The target is a fibronectin-binding protein from Maritimibacter sp., possibly a single domain of it.

Target sequence: MSRLFPALAFLLLATTYATAQSLAGQYDVWGRNLDGAAYEGTAEVRDDGRNVTIFWNTTAGVYSGTGARDGNLLLIDWGADYMVVYTVMDDGELHGTWADGYALDRLSPR

Its site lies mostly on strands, which carry W30, R32, L73, T87, M89, H95, T97, Y102 and L104, while a loop adds D100 and G101. The binder is a helical minibinder of 75 residues that meets this surface with its third and fourth helices.

Starting binder: SEPSEEELEEKRRELMELADRLAKYLPEAAEVLREYAANPDPSDEDFEELKRELKKATSPEAIAIAVEVKWVIRA

Here is the predicted structure of the unmutated complex.
């Protein structure tokens, strides 16, 4: 009965180790500009576990941005005054707002 | 173009669900969101008031709900 607690502590340490699924891949883009005009295209997402980089190729233009993920939140600095802020949805879609919440960007996994 | 009554009712239901989820983190913001959702014709000032409350979110969970709220309103 002597030393069960140290082994249990090891198991608990091992079970606290969780990783989020990578966002890396190819996405279809849909978005809506401030003026209400829709845009579409594709995006490549790179995710090295530390930084997330997005390359958008859309009818509104070609852009890139870099940022970080925290749980289901993804903040991307693309050089504008406001970041794109995405929520990672259960189905893998990224639902984002930009321009201080007035514009939309959706990434749908291919 | 103008959204249908069905589209407006669906948005209201989605915003009420989000308010329920938000209430665990920001109960006052959730009340403002419920008032916004119940308003059949919210103004730009109403949206700005809601955004000020949503900006109080500090946890990733609350911020993600705030993004989805703005998404539902603007989509």

All structures and binding effects here are model predictions, not experimental measurements. Every swap is in the binder, and each variant is compared with the baseline, the best design so far.

Q: Binder K51 touches target D100 and Y102, E68 touches M89 and H95, W71 lies across W30, H95 and L104, and A75 hydrogen-bonds to R32. What follows from K51Y, E68T, W71T and A75D?

A: Predicted affinity falls, and the model cannot place the binder reliably. Losing a salt bridge and a broad ring may both matter.

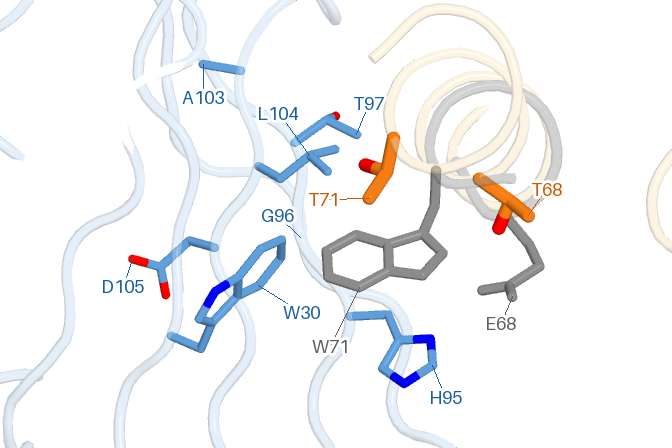
W71T and E68T overlaid on the earlier pose near target W30, H95 and L104, with old side chains gray, new ones orange and target residues blue. Each close-up shows one of several predicted models, with close polar atoms joined by dashes; the description keeps to bonds found in a majority of the models.

Q: Binder F47 rests on target Y102, and K70 grazes T97 and G101. What about F47L and K70Y, together with E68T and W71Y?

A: The combination is computed to be unfavorable. With no trustworthy pose, the contacts cannot say why.

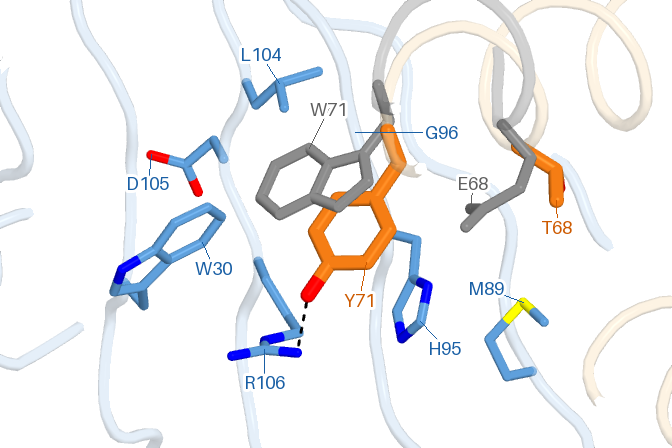
W71Y and E68T near target W30, M89, H95 and L104.

Q: Binder F47 and E48 contact target Y102, K55 pairs with D100, and I63 leans on L73. How do F47I, E48L, K55N and I63G fare?

A: Predicted affinity drops, and the docking is uncertain. Plausibly the lost charge hurts, and glycine tends to loosen a helix.

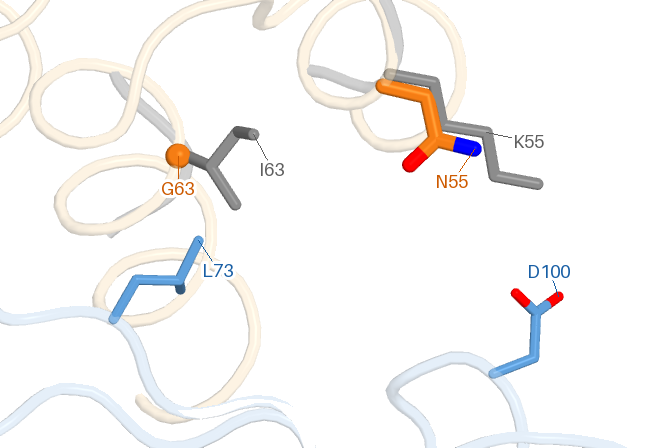
K55N and I63G overlaid on the earlier pose, with target L73 and D100.

Q: Along helix 4, P60 meets target D70, A64 meets T87, V67 meets V85, and E68 meets M89 and H95. What do P60N, A64S, V67R and E68K do?

A: They are computed to be unfavorable, with no dependable pose. Long cationic side chains may fit poorly on this partly nonpolar patch.

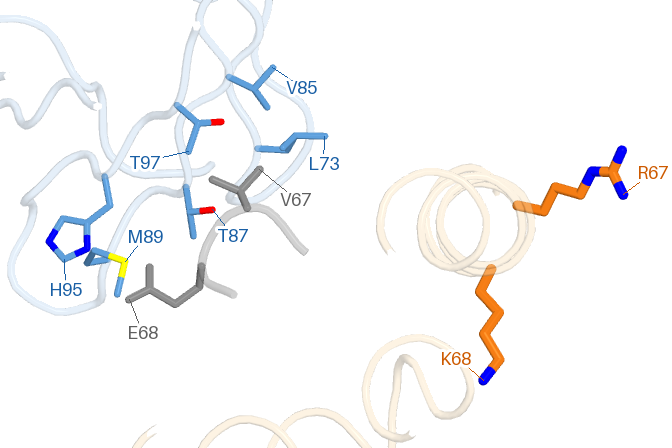
V67R and E68K overlaid on the earlier pose, with target V85, M89 and H95.

Q: Binder W71 covers target W30, H95, G96 and L104 through R106. What happens with W71M alone?

A: Predicted affinity rises, and this variant becomes the baseline. Methionine touches only H95 and L104, while binder V67 shifts from V85 to H95 and T97. A flexible nonpolar chain may let the helix settle differently, though the contacts do not clearly explain the gain.

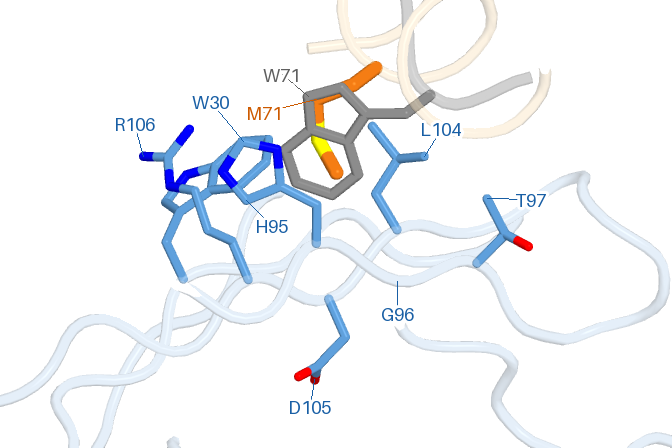
W71M with target W30, H95 and L104.

Q: Binder K55 forms a salt bridge with target D100. What does K55Y bring?

A: A steep fall in predicted affinity, and no convincing placement. Tyrosine cannot supply the positive charge that the aspartate probably needs.

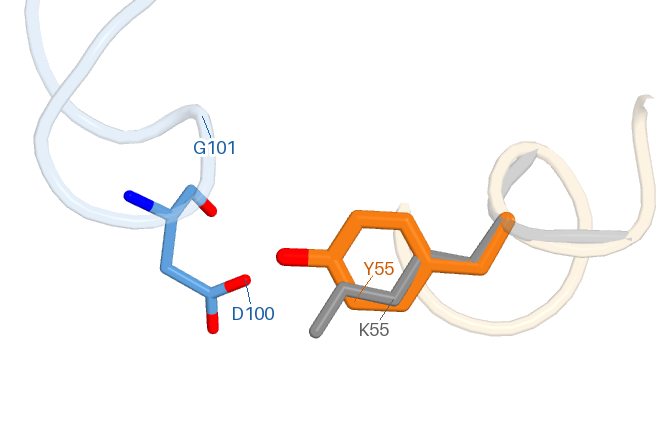
K55Y overlaid on the earlier pose, with target D100 and G101.

Q: In this baseline, binder K51 only rests against target Y102, while R74 bonds to R32 and the Y102 backbone and touches L104. What about K51R with R74L?

A: Predicted affinity rises sharply, and both swaps are carried forward. R51 forms a salt bridge with D100 and hydrogen-bonds to its backbone and to Y102. L74 keeps the backbone bond to R32 and nestles against Y102 and L104. Arginine's many hydrogen-bond donors may help at 51, as may removing a positive charge near R32, but the two effects cannot be separated.

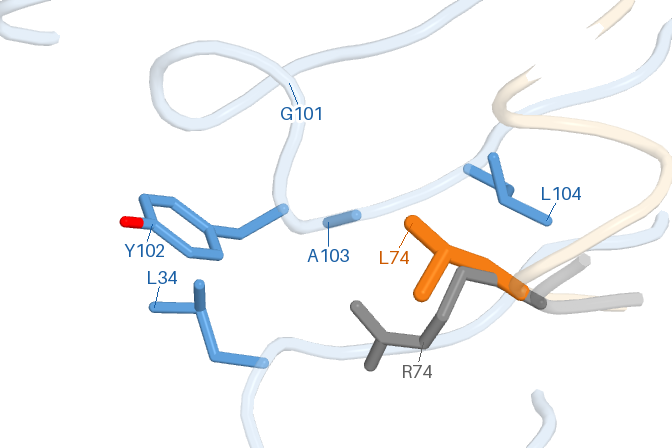
R74L with target Y102, A103 and L104.

Q: Binder K55 still pairs with target D100. How does K55L do?

A: It is computed to be strongly unfavorable. Leucine hardly reaches D100. As with tyrosine, the lost salt bridge is the likely cause, even with R51 present.

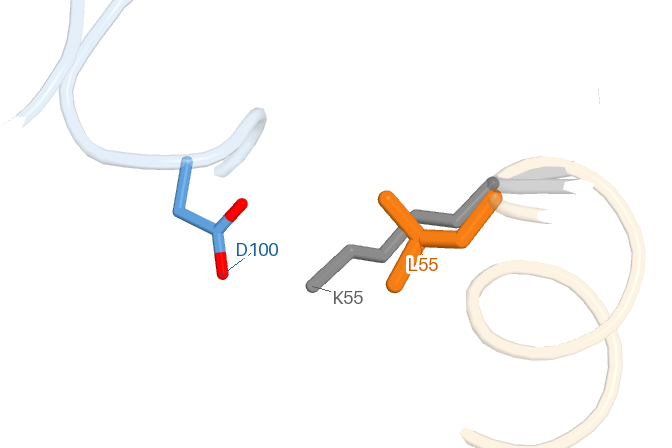
K55L with target D100.

Q: Binder R51 engages target D100 and Y102, and E68 contacts M89 and hydrogen-bonds to H95. What if R51K and E68D are made, keeping both charges?

A: Predicted affinity falls a long way, and the pose becomes unreliable. Charge alone seems insufficient, so reach and shape probably count at one or both positions.

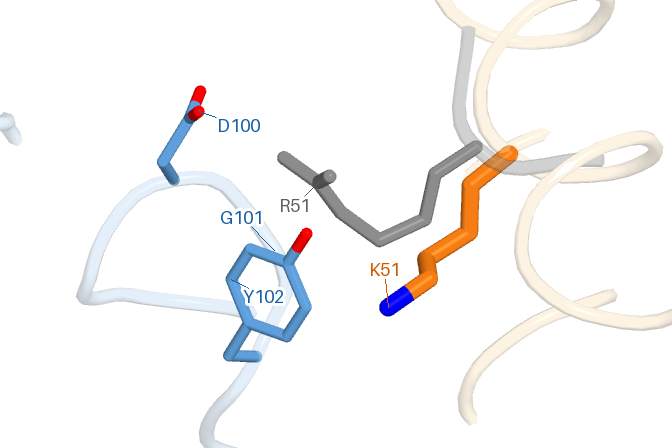
R51K with target D100, G101 and Y102.

Q: Binder E68 holds target H95 and M89, and K70 lies on T97 and G101. What comes of E68D with K70A?

A: The pair is computed to be very unfavorable. D68 loses H95 and merely brushes T87 and M89, while A70 makes only faint contact. Both side chains may be too short.

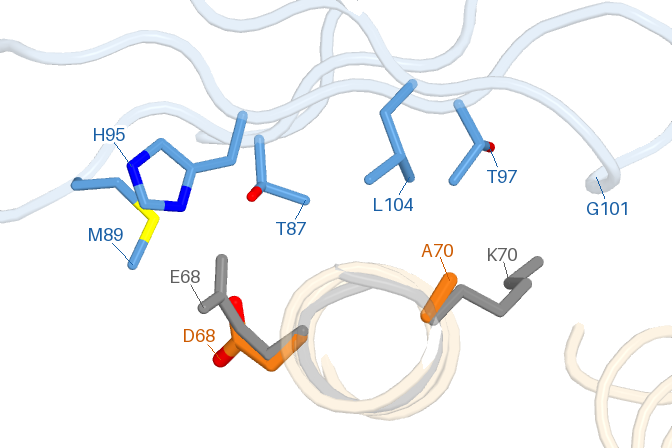
E68D and K70A with target M89, H95, T97 and G101.

Q: Binder I63 sits against target L73, and A75 touches W30 and bonds to R32. What do I63Y and A75V do?

A: Predicted affinity falls heavily. Y63 gains hydrogen bonds to V85 and T97 but leaves L73, V75 loses the R32 bond, and binder F47 and E48 come off Y102. The larger residues may shift the binder, so new hydrogen bonds need not mean a better fit.

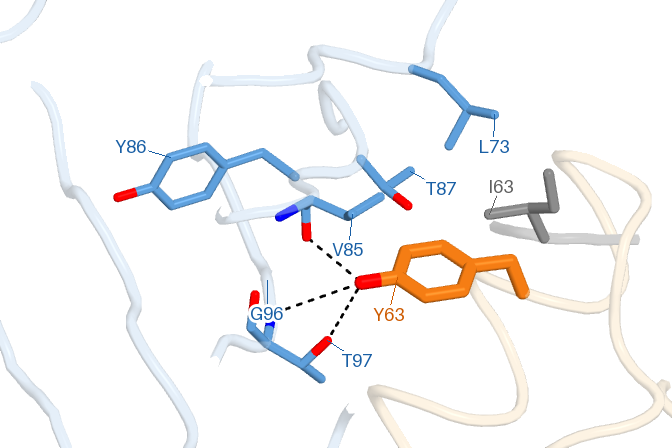
I63Y with target L73, V85 and T97.

Q: Binder I63 contacts target L73, E68 contacts H95, K70 contacts T97, and L74 contacts Y102 and L104. How about I63L, E68H, K70F and L74Q?

A: The set is computed to be highly unfavorable. No clear pose emerges, and no single swap can be blamed.

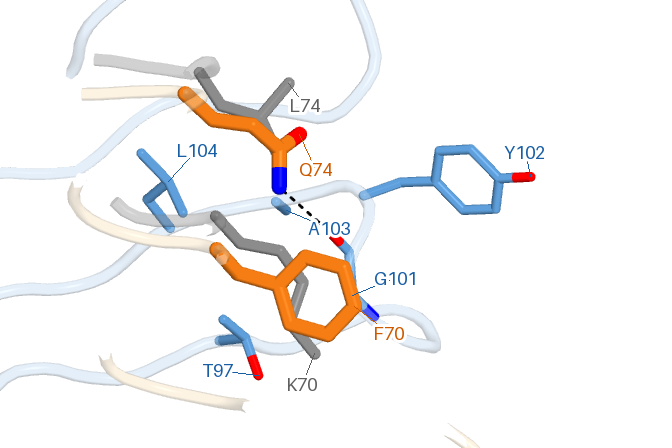
L74Q and K70F with target T97, Y102 and L104.

Q: Binder E48 bonds to target Y102, P60 skims D70 and L73, K70 lies on T97 and G101, and M71 touches H95 and L104. What follows from E48Q, P60A, K70I and M71W?

A: Predicted affinity rises, and all four swaps join the baseline. Q48 keeps the Y102 bond, A60 settles onto D70 and L73, and I70 rests on T97. W71 regains its broad footprint and now hydrogen-bonds to H95, while binder A64 and V67 recover T87 and V85. Helix 4 may be seated better. Since methionine did better earlier, tryptophan cannot be credited alone.

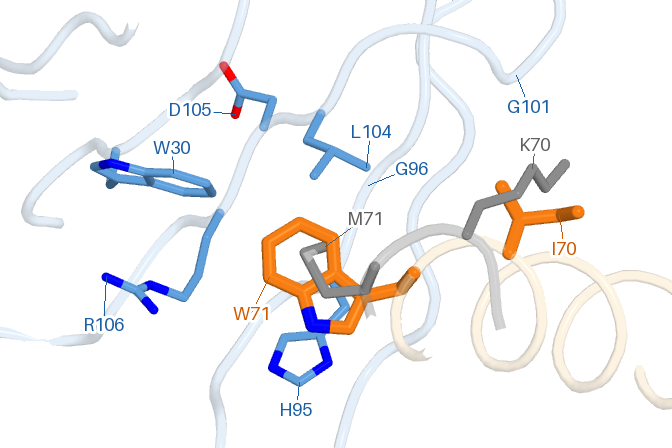
M71W and K70I with target W30, H95, G101 and L104.

Q: Binder A64 sits against target N72, L73 and T87, and W71 spans W30, H95 and L104. What about A64F with W71D?

A: Predicted affinity plunges, and the model finds no firm placement. Phenylalanine may crowd a tight spot, and aspartate would put charge on a largely nonpolar surface.

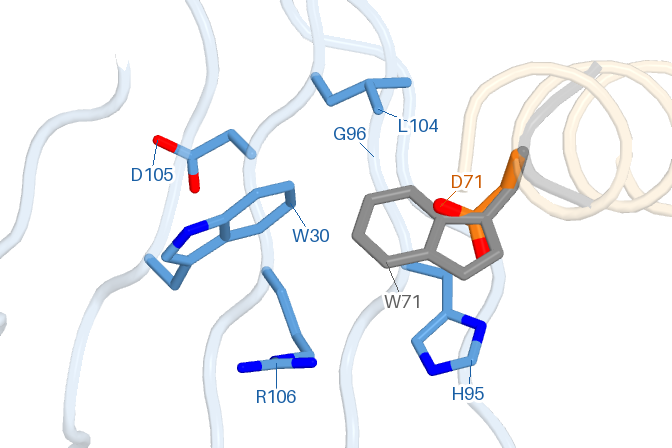
W71D overlaid on the earlier pose, with target W30, H95 and L104.

Q: Binder L74 lies on target Y102 and L104, with its backbone bonded to R32. What does L74E do?

A: Predicted affinity is about unchanged, so leucine stays. E74 gains a salt bridge with R32 but leaves Y102, and binder R51 loses its bonds to D100 and Y102 while gaining one to G101. The gains and losses appear to cancel.

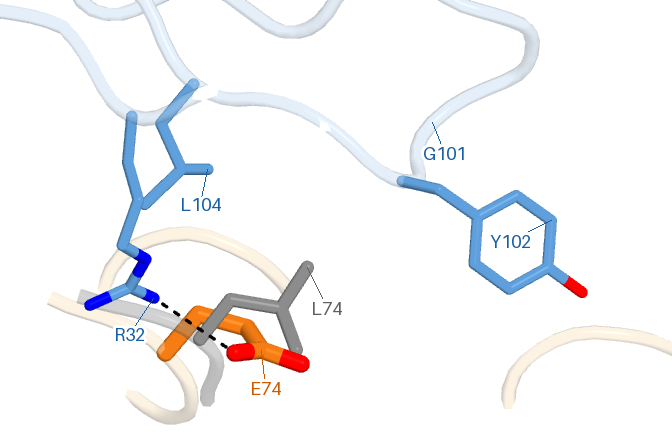
L74E with target R32, Y102 and L104.

Q: Binder W71 stretches from target W30 and H95 to R106. How does W71R fare?

A: It is computed to be markedly unfavorable, with an unresolved pose. Arginine is large, but its charge probably suits neither the nonpolar surface nor nearby R106.

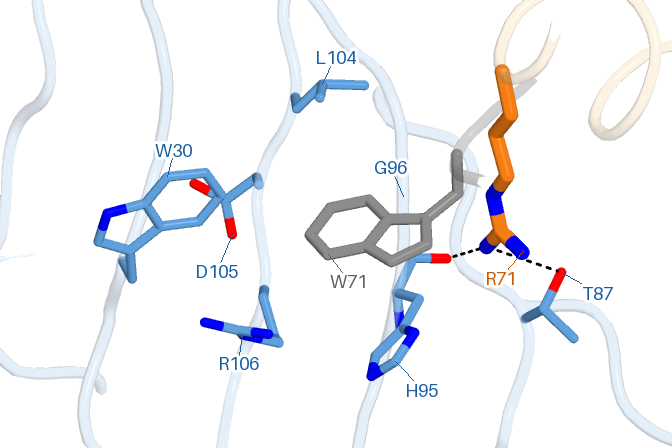
W71R with target W30, H95, L104 and R106.

Q: Binder Q48 hydrogen-bonds to target Y102, and I70 rests on T97. What comes of Q48D with I70Y?

A: There is a large fall in predicted affinity. D48 keeps its bond and Y70 adds G101, but binder A64 loses its packing against L73 and T87, and E68 its bond to H95. The bulky ring may tilt helix 4, though neither swap is tested alone.

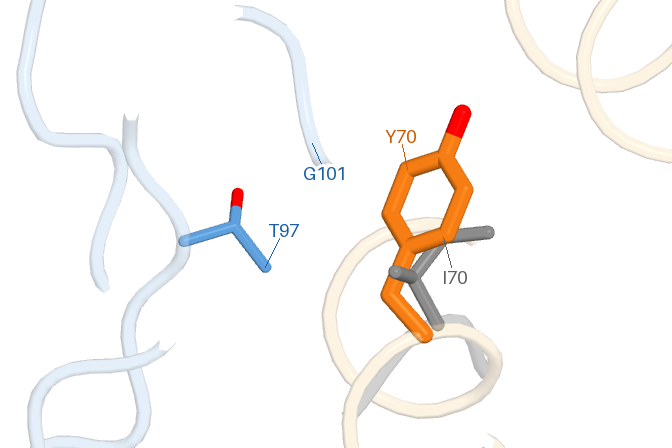
I70Y with target T97 and G101.

The best design overall carries E48Q, K51R, P60A, K70I and R74L, with W71 restored. Its predicted affinity is far above that of the start, and its interface is modelled with confidence.

Final binder: SEPSEEELEEKRRELMELADRLAKYLPEAAEVLREYAANPDPSDEDFQELRRELKKATSAEAIAIAVEVIWVILA

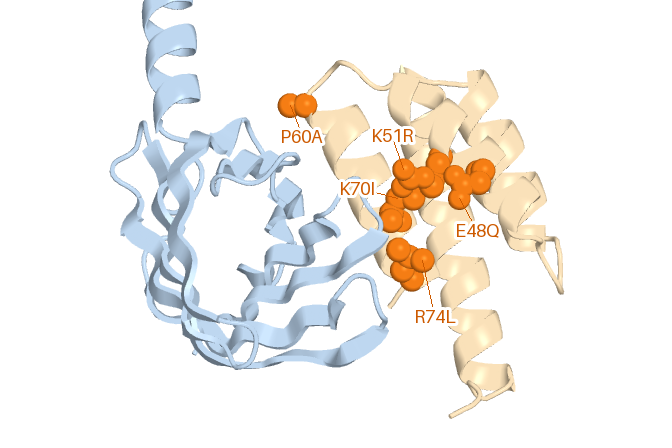
The final complex, with the target pale blue, the binder pale orange and side chains that differ from the start as orange spheres.

On helix 3, the predictions favor positive charge facing target D100, most clearly lysine at binder 55, with arginine at 51 and a hydrogen-bonding side chain at 48 also engaging Y102. On helix 4, they favor small or aliphatic residues at 60, 63, 64, 67 and 70 over the strands, and glutamate at 68 to reach H95, though this evidence comes from combined swaps. Position 71 does best with a large nonpolar side chain, tryptophan or methionine depending on context, against H95 and L104. Position 74 accepts leucine or glutamate. The predictions argue against removing the charge at 55 or adding one at 71, and more tentatively against shortening 68 or placing aromatic rings at 63, 64 or 70.